# Mutating a minibinder against a PqqD family protein

The target is a PqqD family protein from *Entotheonella*, or possibly one domain of it.

Target sequence: MATSETIDLETVVRRSEQILWSSAGEDLVALHLEKGVYYGLDAMGAQVWEILDGEMTVKELCGRLLQHYDVEAAICETDTLAFIEPCVRMGLIDVVDPQDS

Starting binder sequence: QESIEIKLVEFVNKNGYFHMYKYEVEKPLLGESYHEEVLDIIKEHVKKRQEKKKGLKPFFKKR

Co-folded model of the target and the binder:
Amino acid sequence: MATSETIDLETVVRRSEQILWSSAGEDLVALHLEKGVYYGLDAMGAQVWEILDGEMTVKELCGRLLQHYDVEAAICETDTLAFIEPCVRMGLIDVVDPQDS
Amino acid sequence: QESIEIKLVEFVNKNGYFHMYKYEVEKPLLGESYHEEVLDIIKEHVKKRQEKKKGLKPFFKKR
């Protein structure tokens, strides 16, 4: 199973500890301390960020989003994966490496 | 006397439901307080953008 660049529903993710963040209205502004890069997330991305207050699979994250939004589960899963992948690539979200061994 | 300049780099997710922006800051690290200063500037920029709404995307219906 691929890890760093391939994310699926079973991947465990969490907020990166290198991120300082603050709310800006419905949006969220985040700073990657080590890279010195700033990001903005819209209201939907801010909701994902708030839900990720610990470690969880992408599937569990989707389950929580479905409690807040009236959307088909398959669409929620697809969109969440499409959001999480760039977040991992840019260092906003870490993949938790459980090491199955 | 240095000014902080921010460049907005728009970044849109595949389906447009999640919209992420990347900001580039030209000012180098100047000590412990620079992060707060830059965050304040970016938050103002975000607030103004929300008032004008651009790059709209479909949203999930909130429950």

All structures and binding outcomes described here are computed rather than measured.

## 1. M20L and K22R

The binder mutations M20L and K22R, both in strand 2, leave predicted binding about the same. Neither the starting design nor this variant docks reliably, so no contacts can be compared. The starting design remains the baseline.

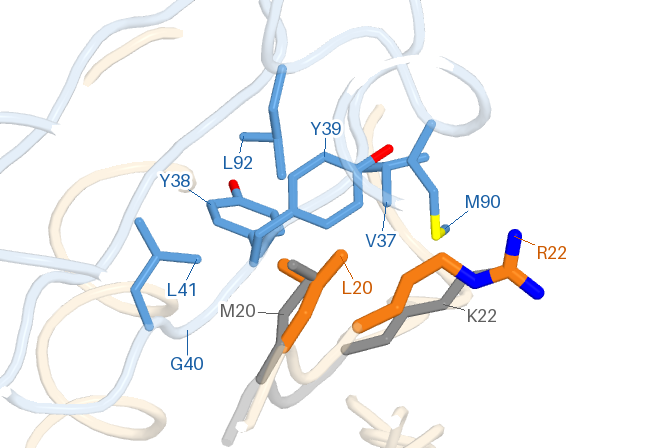
M20L and K22R near target V37 to L41, M90 and L92, with old side chains gray, new ones orange and target residues blue. Each close-up shows one of several predicted models, with close polar atoms joined by dashes; a bond that most other predictions lack is treated as absent in the text.

## 2. N13L and K14F

N13L and K14F make no appreciable difference to the modelled interaction. Two polar loop residues become hydrophobic, but the binder's placement stays uncertain, and the variant is dropped.

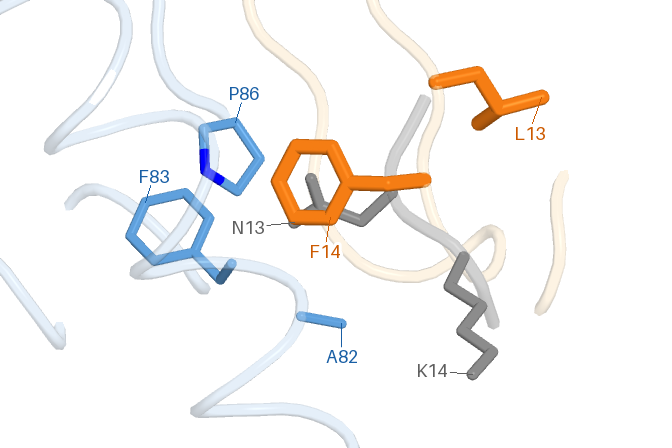
N13L and K14F with target A82, F83 and P86.

## 3. K57E and R63K

With K57E and R63K in the binder's C-terminal tail, predicted binding holds level. One mutation reverses a charge and the other conserves it. No dependable binding mode emerges, and neither is kept.

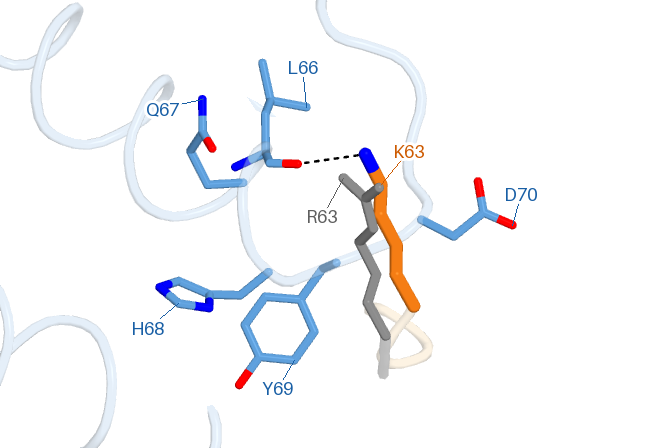
R63K beside target L66 to D70.

## 4. F11K

F11K brings neither a predicted gain nor a loss. Exchanging an aromatic ring in strand 1 for a positive charge leaves the docking unresolved, so the baseline stands.

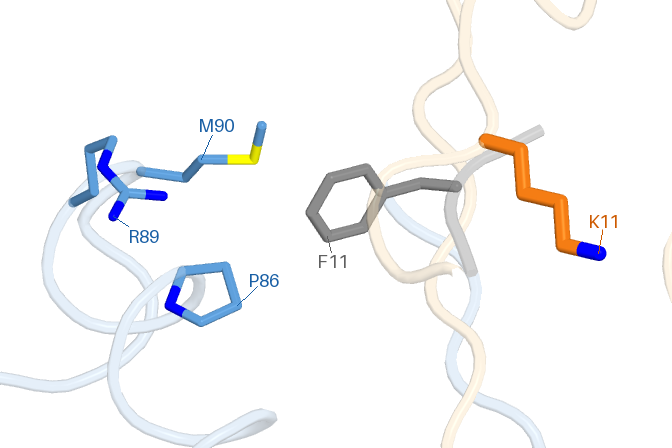
F11K with target P86, R89 and M90.

## 5. F18L, K57R and F60I

Combining F18L, K57R and F60I leaves the modelled interaction essentially unchanged. Two loop phenylalanines become aliphatic, but without a trustworthy complex this says little about what those positions need. The variant is set aside.

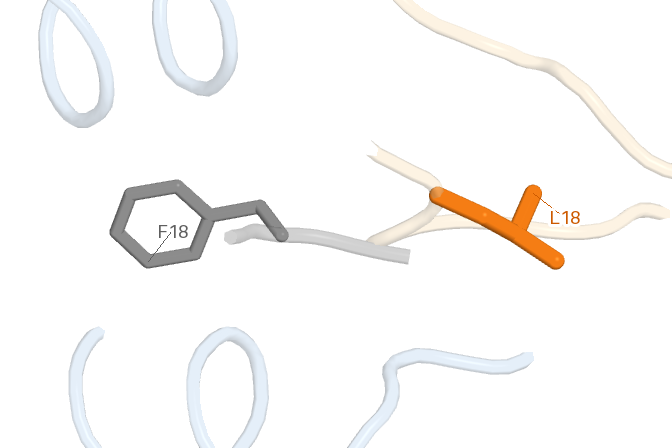
F18L with the old binder overlaid on the new pose and no target residue near enough to draw.

## 6. M20I and F59A

M20I and F59A are predicted to improve binding. The binder now adopts a well-defined position. Its I20, in strand 2, sits against a hydrophobic patch formed by target L41, F83, P86 and M90, while A59 in the tail rests on target M44.

Isoleucine is β-branched, favors strands and is less flexible than methionine, which may suit this patch. Alanine may also fit where a ring does not, and the two effects cannot be separated. This variant becomes the baseline.

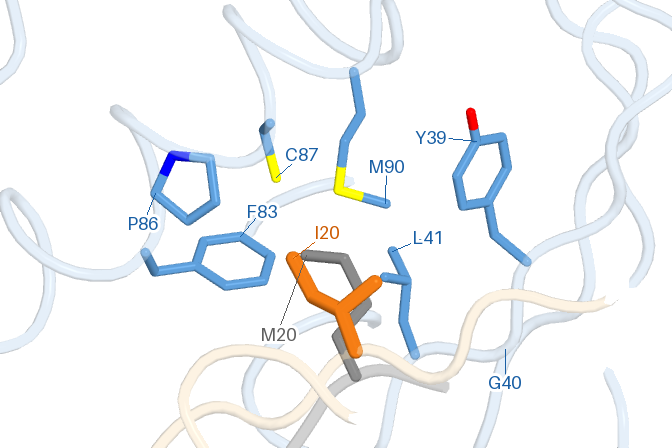
M20I among target Y39 to L41, F83, P86, C87 and M90.

## 7. V46M

With V46M, the modelled interaction gets stronger. In the binder's helix, V46 only grazes target D27 and V29, whereas M46 lies against D27, G40 and L41. The longer, flexible side chain probably fills space that valine cannot reach.

Elsewhere, binder E10 gains a salt bridge to target R89 and contact with M90, and binder H35 meets target Y38, although binder K53 loses its salt bridge to target D27. M46 is carried forward.

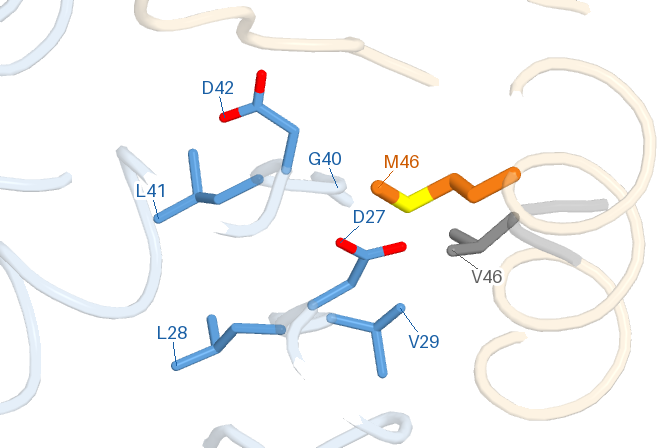
V46M with target D27 to V29 and G40 to D42.

## 8. L39V

L39V has little effect on predicted binding. In the helix, binder L39 contacts target V29, A30 and Y38, and the shorter valine retains only V29. A few contacts also lapse elsewhere, so leucine's extra reach appears dispensable. The baseline is unchanged.

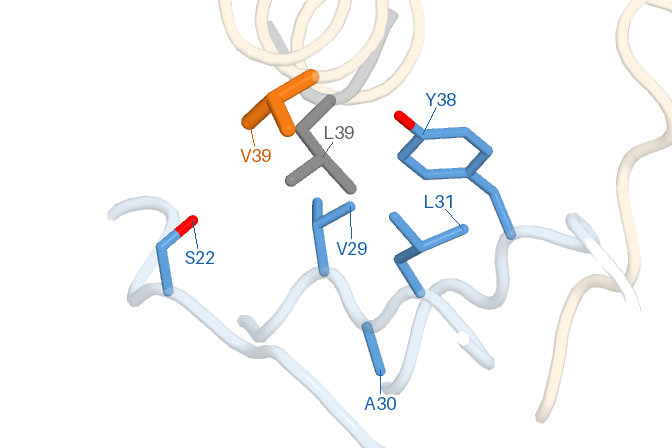
L39V with target S22, V29, A30, L31 and Y38.

## 9. L39I and A59L

L39I together with A59L produces a large predicted loss. Binder I39 keeps target V29 and Y38 but loses A30, while L59, despite its size, makes weaker contact with target M44 than alanine does. The salt bridge between binder E10 and target R89 also disappears.

Since valine is tolerated at position 39, bulk at position 59 is the likelier problem, though neither mutation is tested alone. Both are discarded.

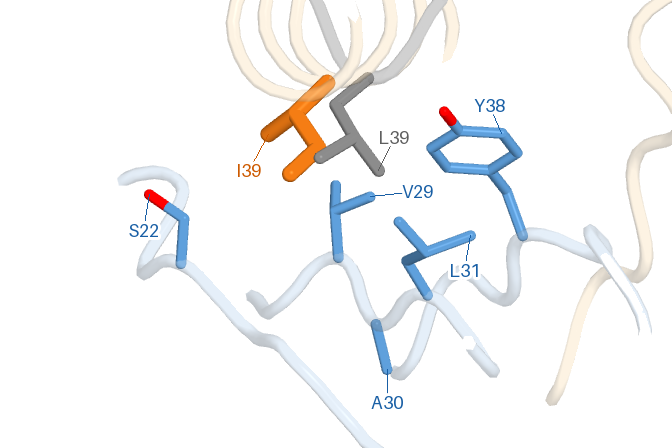
L39I with target S22, V29, A30, L31 and Y38.

## 10. L39V, K43H and Q50R

The helix mutations L39V, K43H and Q50R are predicted to boost binding. Binder K43 hydrogen-bonds to target S22 and the S23 backbone, whereas H43 bonds to the A24 backbone and D27. Binder Q50 only brushes target D27 and D42, but R50 forms a salt bridge with D27. Binder V39 touches target S22 and V29.

L39V is neutral by itself, so the gain plausibly comes from better polar pairing around the acidic D27, through H43, R50 or both. All three mutations enter the baseline.

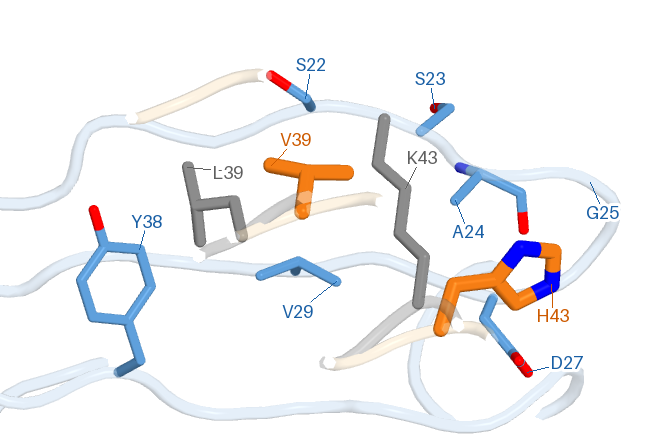
K43H and L39V with target S22 to G25, D27, V29 and Y38.

## 11. E10N and I20L

The modelled interaction gets weaker with E10N and I20L. The uncharged binder N10 cannot preserve the salt bridge to target R89 and only skims M90. Binder L20 keeps target L41 and P86 but exchanges F83 for Y39. Either the missing charge or the altered fit to the hydrophobic patch could be responsible, and the baseline retains E10 and I20.

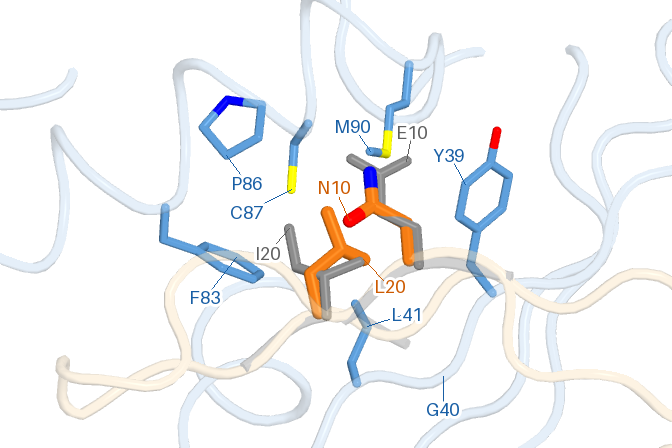
I20L and E10N with target Y39 to L41, F83, P86, C87 and M90.

## 12. H19R and I42M

H19R and I42M are predicted to impair binding severely. In strand 2, binder H19 hydrogen-bonds to target D42 through both backbone and side chain. R19 loses these bonds and forms no salt bridge, despite its complementary charge. In the helix, binder M42 keeps isoleucine's contacts with target V29 and Y38 and adds Y39.

Binder E10 also parts from target R89, and binder V12 from target P86. These losses suggest that the strands sit less well, although either mutation could contribute. Neither is kept.

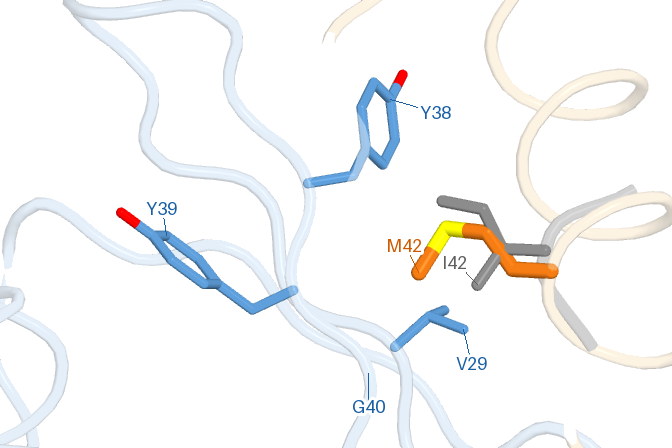
I42M with target V29 and Y38 to G40.

## 13. N13D and V38I

N13D and V38I yield a predicted gain. In a loop, binder N13 lightly touches target A82 and F83, while D13 has no consistent partner. In the helix, binder I38 leans on target Y38 just as valine does.

These contacts do not explain the result, but the neighboring loop shifts. Binder Y17 gains a backbone hydrogen bond with target M44, binder F18 reaches target G45, and binder N15 replaces Y17 against target D79. Better seating of this loop may be the cause. The variant becomes the baseline.

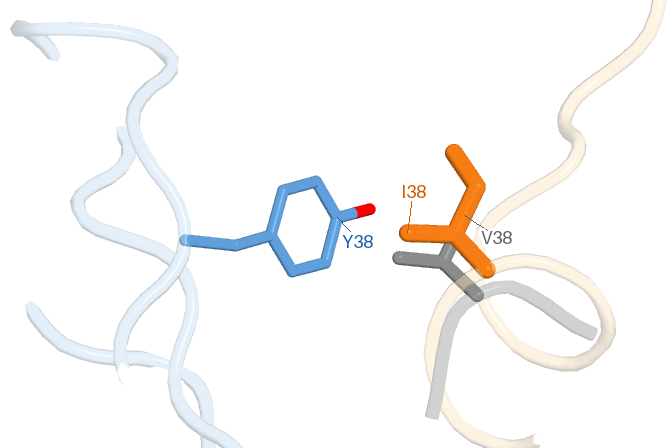
Binder V38I beside target Y38.

## 14. K22M

K22M is predicted to diminish binding. In strand 2, binder K22 lies against target V37 and Y39, and methionine keeps both while adding M90. However, the backbone bond from binder Y17 to target M44 is lost, as are binder Y21's hydrogen bond to target D42 and binder F18's contact with target T80.

The added hydrophobic contact may come at the cost of alignment along the strand and loop. K22 stays.

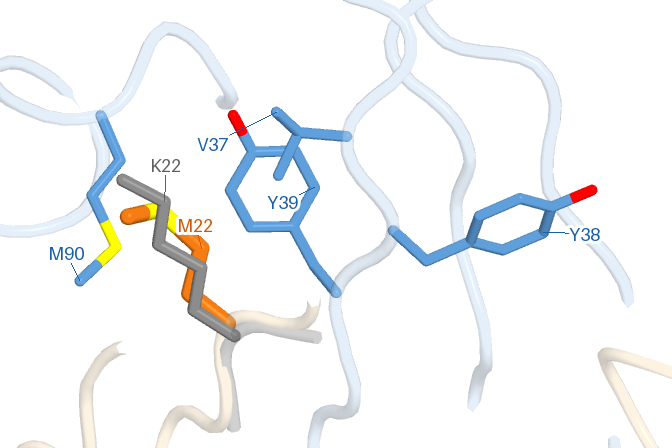
K22M with target V37, Y38, Y39 and M90.

## 15. Y17D, H35F and R63Q

With Y17D, H35F and R63Q, the modelled interaction gets much weaker. Binder D17 gives up tyrosine's backbone bond and packing with target M44 and brings a negative charge close to target D79. Binder F35 touches more of the target, adding W21 and S22, but cannot make histidine's hydrogen bond to Y38. In the tail, Q63 keeps the backbone bond to target H68 and trades a bond to L66 for one to Y69.

The binder's E10 salt bridge is lost too. Charge repulsion and missing hydrogen bonds are plausible causes, but no mutation is isolated. The baseline stands.

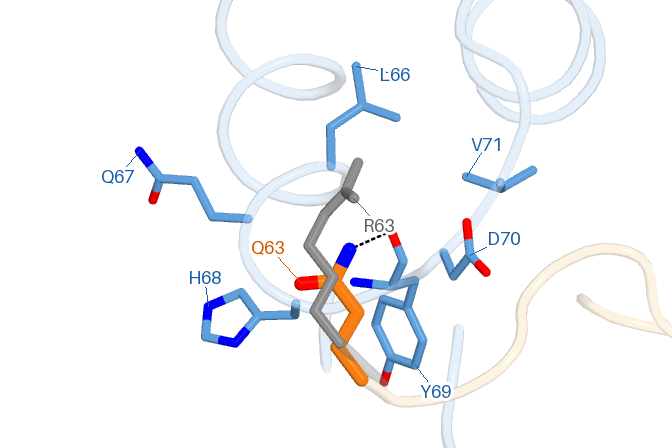
R63Q beside target L66 to V71.

## 16. Y17I, I38M and R50N

A large predicted loss follows Y17I, I38M and R50N. Binder I17 still touches target M44 but lacks the backbone bond, and binder M38 preserves the contact with target Y38. Binder R50 forms salt bridges with target D27 and D42, whereas the short, neutral N50 engages neither. Binder Y21 also loses target D42.

Weaker anchoring at these aspartates probably matters, though the other mutations may share the cost. The variant is not adopted.

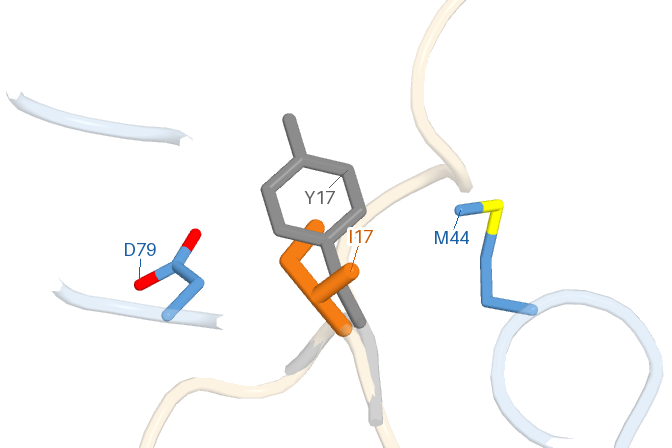
Y17I with target M44 and D79.

## The best design and what the target favors

Variant 13 is the best design, with a confidently modelled interface and far better predicted binding than the start. It carries N13D, M20I, V38I, L39V, K43H, V46M, Q50R and F59A.

Final binder sequence: QESIEIKLVEFVDKNGYFHIYKYEVEKPLLGESYHEEIVDIIHEHMKKRREKKKGLKPAFKKR

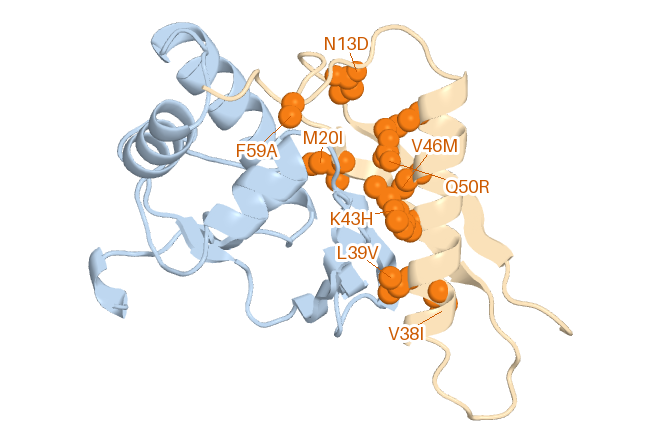
The final complex, with the target pale blue, the binder pale orange and side chains that differ from the start as orange spheres.

The predictions favor a binder strand that pairs with the target's strand, through backbone bonds from binder Y21 and Y23 to target G40 and Y38. Hydrophobic side chains secure this arrangement. Binder I20 covers target L41, F83, P86, C87 and M90, while binder F18 lies among target M44, G45, V48, T80 and F83. The helix supplies aliphatic residues against target V29 and Y38, and a long methionine at position 46 that reaches target G40 and L41.

The target's charges appear to need well-placed partners: binder H43 and R50 for D27, binder H19, Y21 and R50 for D42, and binder E10 for R89. The better-ranked designs also keep binder Y17, K22 and H35, along with a small A59 against target M44.

The predictions argue against methionine at binder position 22. Less certainly, because these mutations come in combinations, they disfavor bulk at 59, arginine at 19, an acid at 17 near target D79, and loss of charge at 10 or 50. Extra hydrophobic contact does not appear to compensate for losing the hydrogen bonds and salt bridges that position the binder.